The target is an archaeal protein of the Trm112 family, and the binder is a 67-residue minibinder. The site lies mostly on target loops, where hydrophobic side chains are bordered by charged ones. All structures here are models, so every outcome is a prediction and none is a measurement.

Target sequence: MCKLKYRLMDILACPMCRNFPLRLIVFSRDSRYSVKETMRCELYCSYHDGLIEQLKETNCKECYSFEITDGLLICQRCGRWYAIIDEIPIMLPDNFRDRKREREFVERWGDKIPPEILKTLSME

Starting binder: GEEERFVRALQEPIIPRERVRPSPQSMEELFEVQVRLVRREVPGRRAERIIRILRRRFDELWRRWQQ

Here is the predicted structure of the unmutated complex.
Amino acid sequence: MCKLKYRLMDILACPMCRNFPLRLIVFSRDSRYSVKETMRCELYCSYHDGLIEQLKETNCKECYSFEITDGLLICQRCGRWYAIIDEIPIMLPDNFRDRKREREFVERWGDKIPPEILKTLSME
Amino acid sequence: GEEERFVRALQEPIIPRERVRPSPQSMEELFEVQVRLVRREVPGRRAERIIRILRRRFDELWRRWQQ
């Protein structure tokens, strides 16, 4: 089974406006037991939340030891957001969005969502 | 058709190859994540057809990124 890693964020942009990088907020993650080899991300490190060119050091062994189960991806340009549910980033364009799933997600994780973001997620 | 348009929509968030050269490992992880998304969003036999289209486009994307 494929596990969702922080490094995948180095190749993902907003499906609507193509802004990169997306802001990642992790609500839940699991630890792996060992990681033998790592590579630095090419453009963006979502674990340290910074562009690779601006970071002096990255703790990639620690980063690789985590597997993200649930979280939130936010486009800072257009304000769209995409849930991560059960290790799946639900990165679909607007015409495939499921508002019931979105309400359930916000209800489940609302206490971990920063208040300024929560206001935009709850708007109808 | 509809299935090919859905696969294109799944690939919209992939940033252009001119900006990043993902590892083979990252590309396989992305494919598997997208397969799981298809199975979550699409019923049974239709999901299987979409996954075949997805694999084909993913292999094409990977070949282009290696250049």

All mutations are in the binder. Each variant is built on and compared with the reference, the best design so far, and its mutations are kept only if it ranks higher.

## Variant 1

Q: The mutations are A to I at position 9, L to Q at 10, E to K at 12 and R to K at 36. A9 touches target P93, L10 grazes target L92, and E12 meets target P15 and R18. R36 hydrogen-bonds to the backbone of target C2 and touches target I88. What is the predicted effect?

A: It is about neutral. K36 keeps both interactions, but the pose shifts and the salt bridge to target R18 goes. New contacts from I9 to target F96 and K12 to target P93 may compensate.

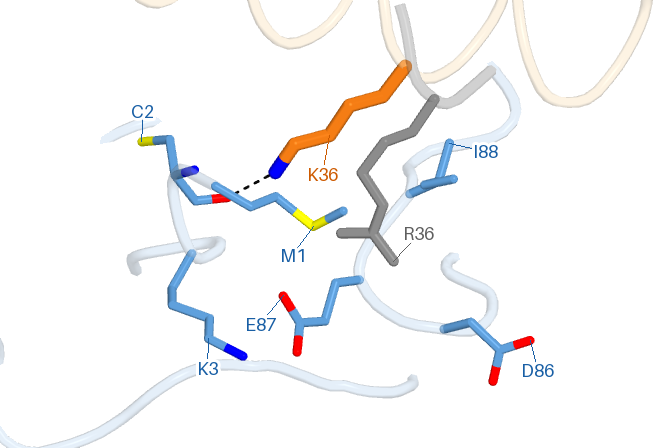
R to K at 36 near target C2 and I88, with the old side chain gray, the new one orange and target residues blue. Here and below, any dashes link polar atoms that lie close in one sampled model; the discussion ignores those that don't recur across predictions.

## Variant 2

Q: Loop residue R19 only brushes target F20 and L43. How does R to M at position 19 fare?

A: The change is predicted to be harmless. M19 packs against target I11 and L43 while binder V20 loses its contacts, which suggests an even trade.

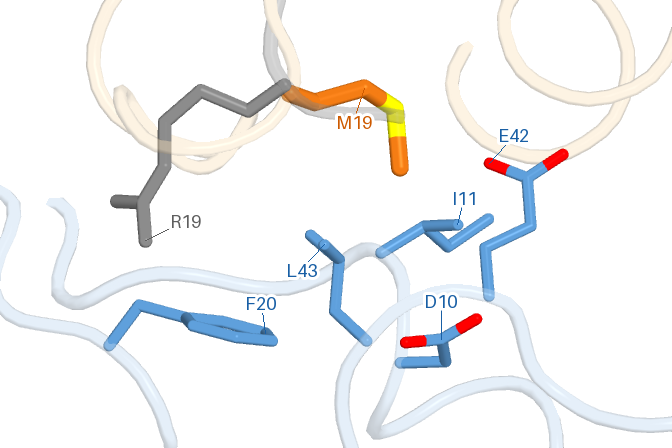
R to M at 19, with target I11, F20 and L43.

## Variant 3

Q: E29, in the second helix, rests against target C2. What follows from E to Q at position 29?

A: Predicted affinity is essentially unchanged. Q29 adds target L4 and L8 and hydrogen-bonds to the backbone of target K3, but binder R36 loses its own backbone hydrogen bond, perhaps canceling the gain.

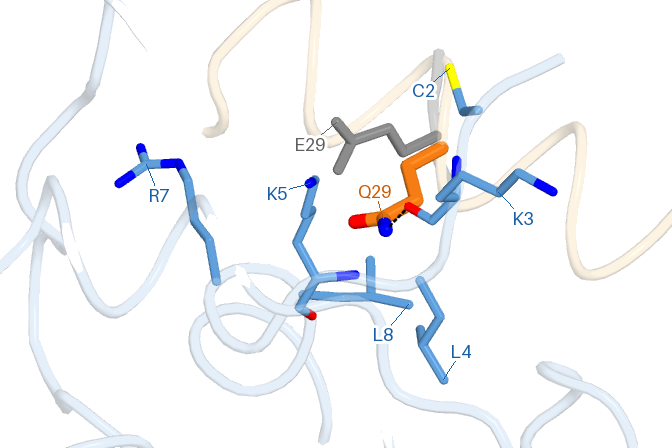
E to Q at 29, with target C2, K3, L4 and L8.

## Variant 4

Q: This variant has E to Q at position 12, I to Y at 14, E to F at 32 and E to D at 41. E12 and E41 form salt bridges with target R18 and R101, and E41 also touches target L92. I14 grazes target I11, and E32 meets target C2. How does it rank?

A: It ranks lower. Q12 loses its salt bridge, and the shorter D41 keeps its own but leaves target L92. Neither new aromatic ring finds real packing, so the losses probably go unrepaid.

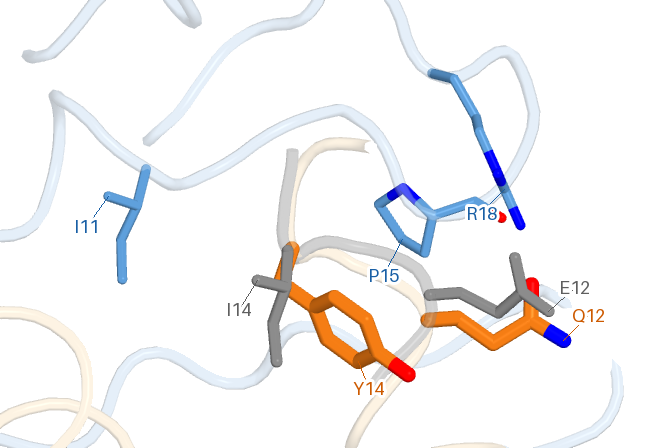
E to Q at 12 and I to Y at 14, with target I11, P15 and R18.

## Variant 5

Q: Consider E to F at position 12, P to I at 13, R to Y at 21 and L to I at 37. E12 pairs with target R18, and P13 and R21 make backbone hydrogen bonds to target A13 and E42. L37 sits against target I88, I90 and L92. What happens?

A: The predicted effect is negative. The salt bridge and both hydrogen bonds disappear, and I37 reaches only target L92. Any of these losses could contribute.

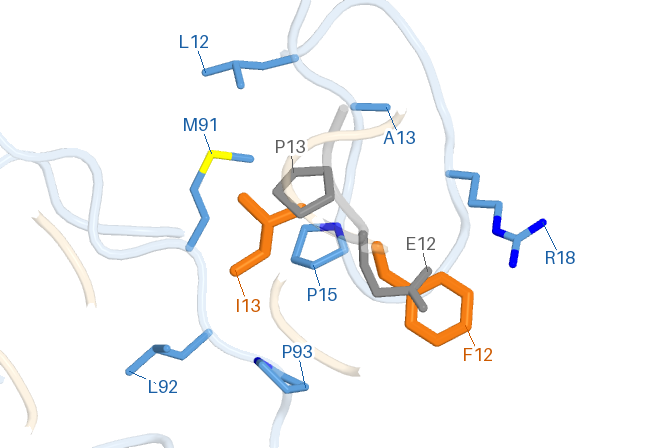
P to I at 13 and E to F at 12, with target A13, P15, R18 and M91.

## Variant 6

Q: The mutations are I to F at position 14, E to L at 32 and V to T at 33. The old residues touch target I11 (faintly), C2 and P89, respectively. Does the ranking move?

A: It stays about level. F14 packs against target L12, P15 and M91, L32 keeps target C2, and T33 adds target L8. The extra contacts bring no evident benefit.

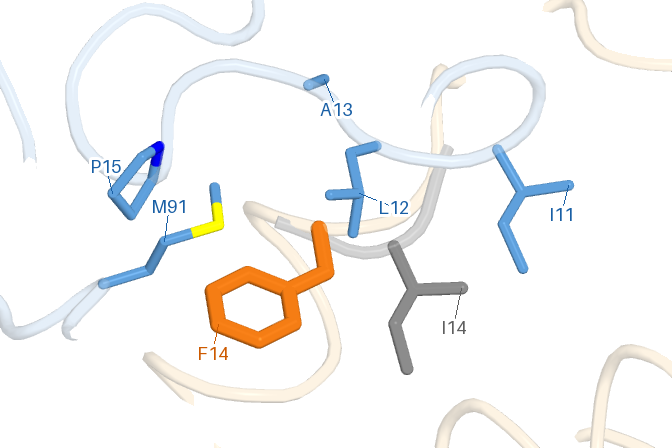
I to F at 14, with target I11, L12, P15 and M91.

## Variant 7

Q: Take E to P at position 12, I to L at 15, R to Y at 21 and L to H at 37. E12 pairs with target R18, I15 lies on target I11 and F20, R21 bonds to target E42, and L37 covers target I88, I90 and L92. What is predicted?

A: The variant ranks far lower and has no reliable pose. Proline may disturb the first helix, and polar histidine may suit the hydrophobic patch poorly, but neither is tested alone.

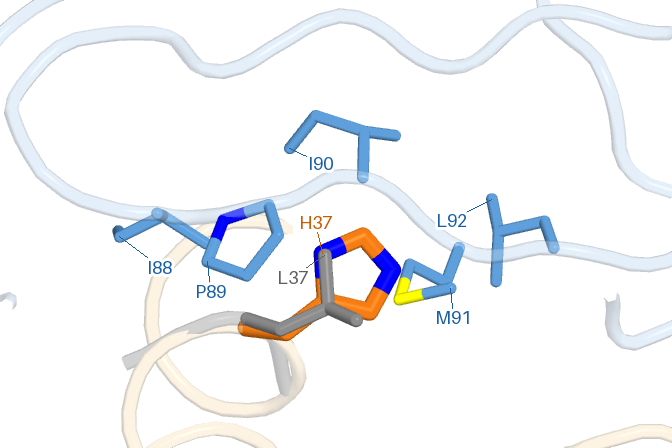
L to H at 37, with target I88, I90 and L92.

## Variant 8

Q: I14 grazes target I11, E29 touches target C2, and L37 covers the patch around target I90. What comes of I to V at position 14, E to A at 29 and L to E at 37?

A: The set is computed to be strongly unfavorable, with no trustworthy placement of the binder. Burying a carboxylate among hydrophobic side chains is costly, making E37 the likeliest suspect.

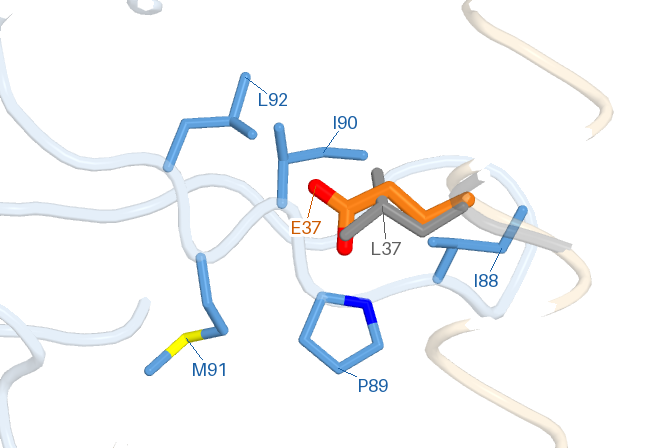
L to E at 37, with target I88, I90 and L92.

## Variant 9

Q: L37 contacts target I88, I90 and L92. How does L to M at position 37 compare?

A: Predicted affinity is lower. M37 touches the same residues, so the contacts do not explain the drop. Leucine's branched, less flexible side chain may simply fit better.

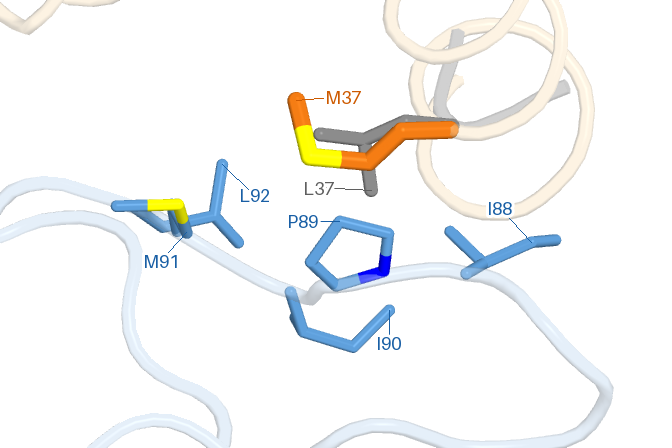
L to M at 37, with target I88, I90 and L92.

## Variant 10

Q: This variant has E to D at position 12, R to I at 21, E to A at 32 and L to K at 37. The old residues engage target R18, E42, C2 and the I90 patch, in that order. Where does it rank?

A: It ranks much lower, and the complex cannot be modeled with confidence. A charge on the hydrophobic patch is again a plausible cause, though the other mutations may share the blame.

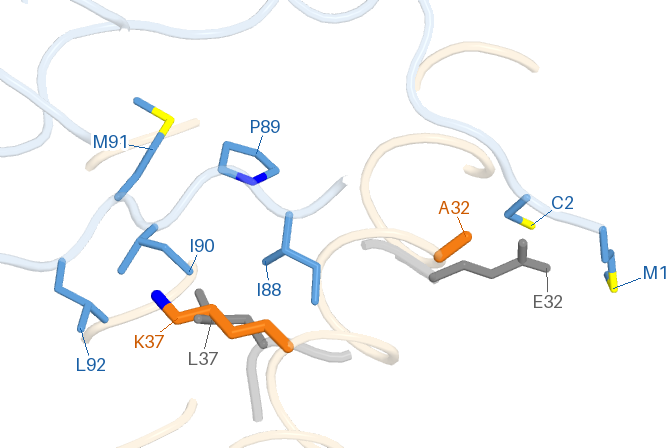
L to K at 37 and E to A at 32, with target C2, I88, I90 and L92.

## Variant 11

Q: R36 hydrogen-bonds to the backbone of target C2 and leans on target I88. What does R to Y at position 36 do?

A: It is predicted to be very harmful, leaving the pose uncertain. Lysine keeps both interactions in variant 1, so this spot may need a long, flexible, positive side chain.

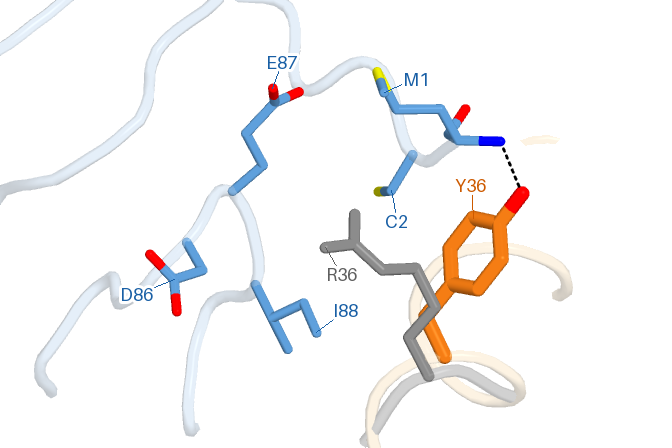
R to Y at 36, with target C2, E87 and I88.

## Variant 12

Q: The mutations are P to V at position 13, I to Q at 15, S to P at 23 and S to Q at 26. P13 meets target A13, P15 and M91, and I15 meets target I11 and F20. S23 skims target M39, and S26 skims target R7, L8 and I11. What is the result?

A: The predicted effect is positive, and this becomes the reference. V13 adds target L12, Q15 preserves the old contacts, P23 packs against target E42, and Q26 against target R7 and I11. Fuller packing probably helps, though no single mutation can be credited.

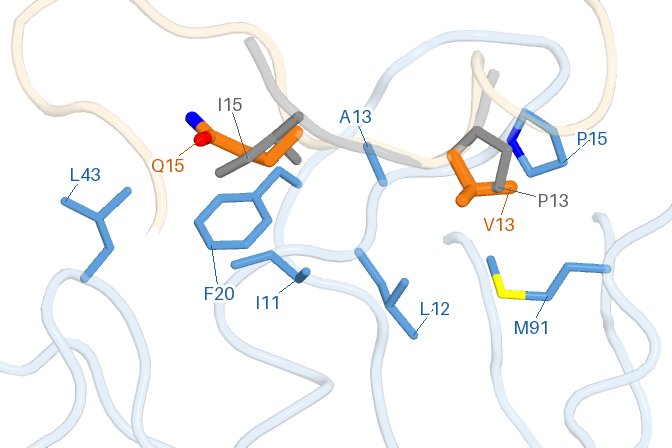
P to V at 13 and I to Q at 15, with target I11, L12, P15, F20 and M91.

## Variant 13

Q: L37 still rests on target I88, I90 and L92. What about L to R at position 37?

A: The mutation is computed to be highly unfavorable and yields no dependable pose. Since it is the only change, it supports the inference that this patch rejects charge.

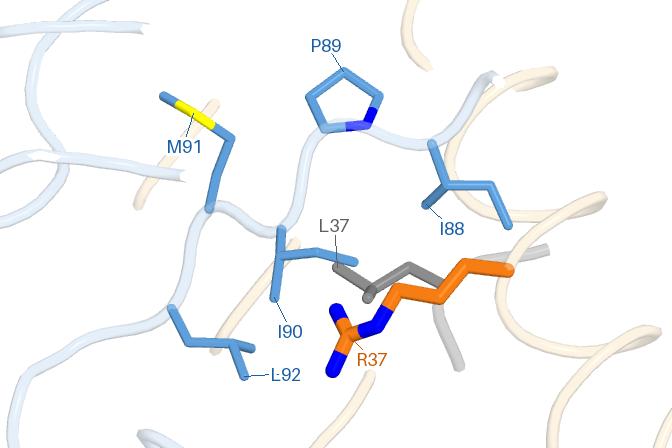
L to R at 37, with target I88, I90 and L92.

## Variant 14

Q: Consider F to I at position 6, L to S at 30, R to P at 36 and L to F at 37. F6 touches target L92 and F96, L30 touches target I11, R36 engages target C2, E87 and I88, and L37 covers the I90 patch. How does the set fare?

A: Predicted affinity is far lower, with no settled pose. Proline may break the second helix while the other mutations disrupt hydrophobic packing, but their effects cannot be separated.

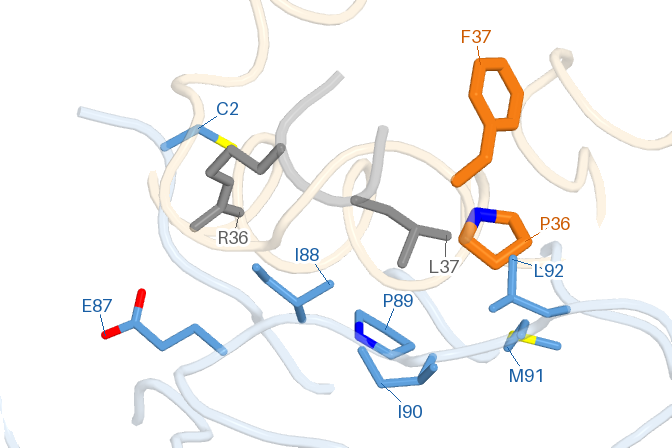
L to F at 37 and R to P at 36, overlaid on the reference pose with target C2, E87, I88 and I90.

## Variant 15

Q: P16 touches target R18, R17 has no lasting contact, and V33 touches target P89. What follows from P to A at position 16, R to K at 17 and V to I at 33?

A: The set is predicted to be helpful and becomes the reference. I33 reaches target L4, while A16 and K17 make no stable contacts. Binder R19 gains a hydrogen bond to the backbone of target D10, so loop rearrangement may matter as well as the larger side chain.

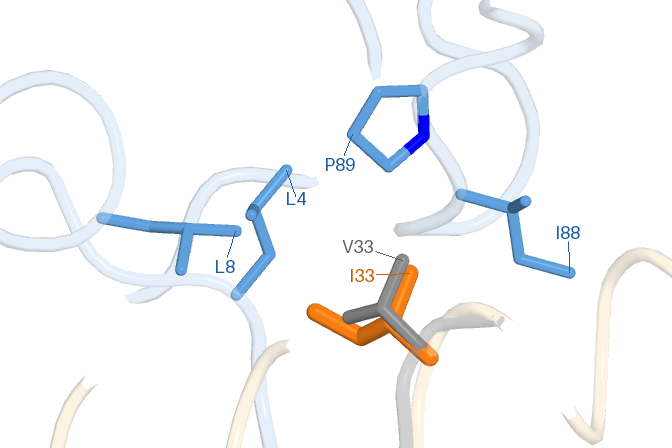
V to I at 33, with target L4, L8 and P89.

## Variant 16

Q: Q15 meets target I11, A13 and F20, P23 meets target I11 and E42, and I33 meets target L4. What do Q to I at position 15, P to S at 23 and I to V at 33 do?

A: The predicted effect is strongly negative. I15 loses target A13, S23 barely reaches the target, V33 trades target L4 for P89, and binder R19 loses its hydrogen bond. At least one of the replaced residues evidently matters here.

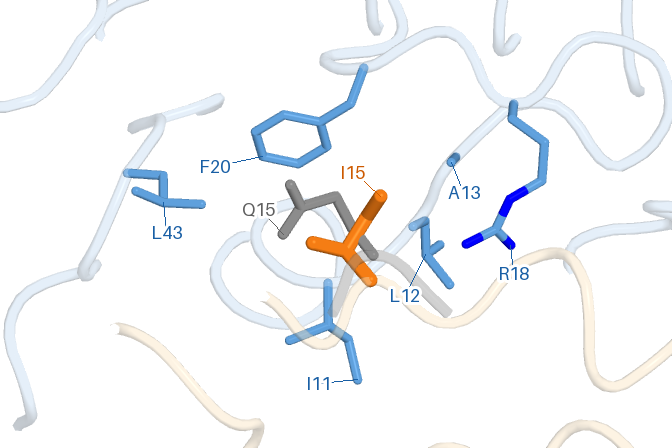
Q to I at 15, with target I11, A13 and F20.

## Variant 17

Q: This variant has A to L at position 9, L to E at 10, P to L at 23 and E to D at 41. A9 touches target P93, L10 grazes target M91 and L92, P23 touches target I11 and E42, and E41 engages target L92 and R101. How does it rank?

A: It ranks far lower, without a credible pose. A new charge near hydrophobic residues or the loss of proline's rigidity could be responsible, but the cause is unresolved.

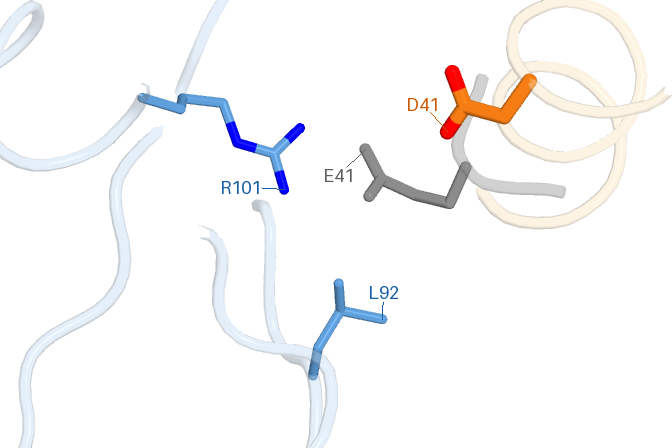
E to D at 41, overlaid on the reference pose with target L92 and R101.

## Variant 18

Q: F6, in the first helix, packs against target L92 and F96. What is the effect of F to Y at position 6?

A: Predicted affinity is higher, and Y6 joins the reference. The ring keeps the same partners, while contacts elsewhere are both gained and lost. They offer no clear explanation for the benefit of the hydroxyl.

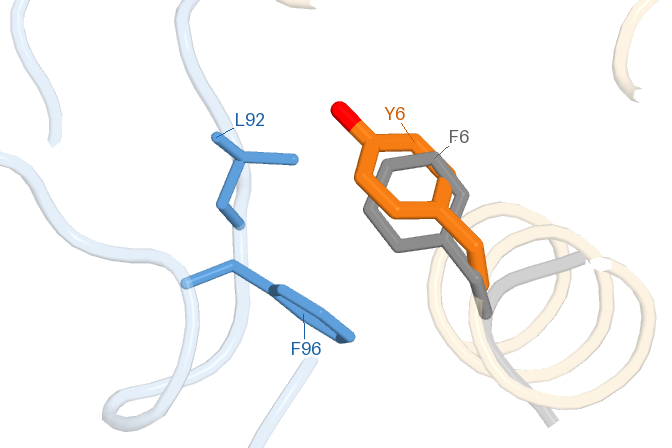
F to Y at 6, with target L92 and F96.

## Variant 19

Q: R8 and K17 have no lasting target contacts, and Q25 lies against target R7. What comes of R to E at position 8, K to R at 17 and Q to E at 25?

A: The combination is computed to be unfavorable. Despite its opposite charge, E25 leaves target R7, and binder P23 loses target I11. E8 and R17 add almost no contact, so the lost packing may explain the drop.

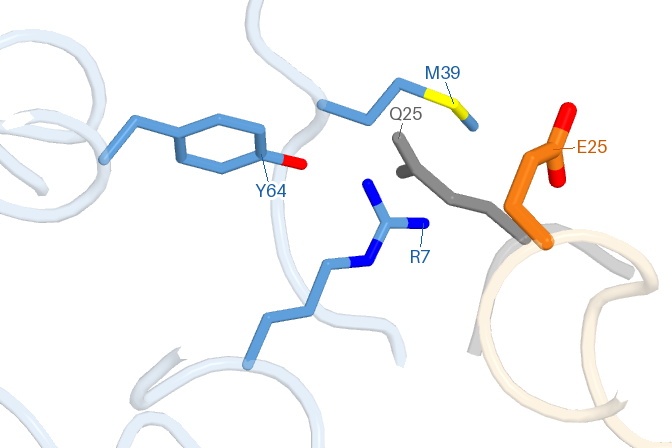
Q to E at 25, with target R7, M39 and Y64.

## The final design

Variant 18 is the best overall, combining its Y6 with the mutations of variants 12 and 15. It ranks far higher than the start, and its interface is modeled with confidence.

Final binder: GEEERYVRALQEVIQAKERVRPPPQQMEELFEIQVRLVRREVPGRRAERIIRILRRRFDELWRRWQQ

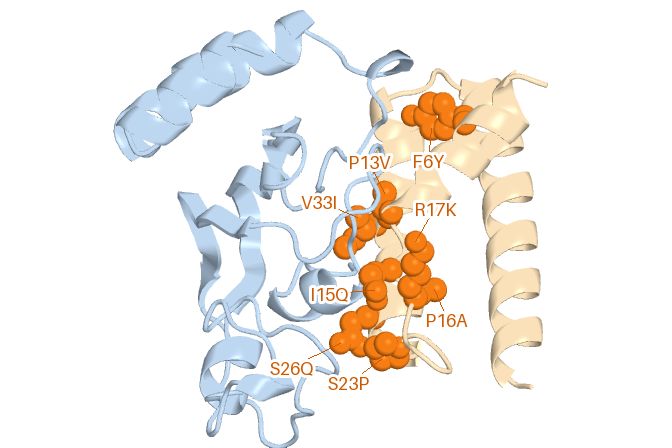
The final complex, with the target pale blue, the binder pale orange and side chains that differ from the start as orange spheres.

## What this target wants

The predictions favor leucine at binder position 37, against target I88 and I90, and a long positive side chain at 36, reaching the backbone of target C2. At 6, beside target L92 and F96, they prefer tyrosine to phenylalanine.

They also favor, as groups, V13 against target L12, P15 and M91, Q15 along target I11 and F20, P23 and Q26 around target I11, and I33 against target L4 and P89. Around this packing, binder E12, R19, E29, R40 and E41 form modeled salt bridges with target R18, D10 and E42, R7, D86 and R101, respectively.

The models argue against charge or even methionine at 37, tyrosine at 36, and undoing Q15, P23 and I33 together. Added contacts at 14, 19 or 29 do not by themselves promise higher predicted affinity.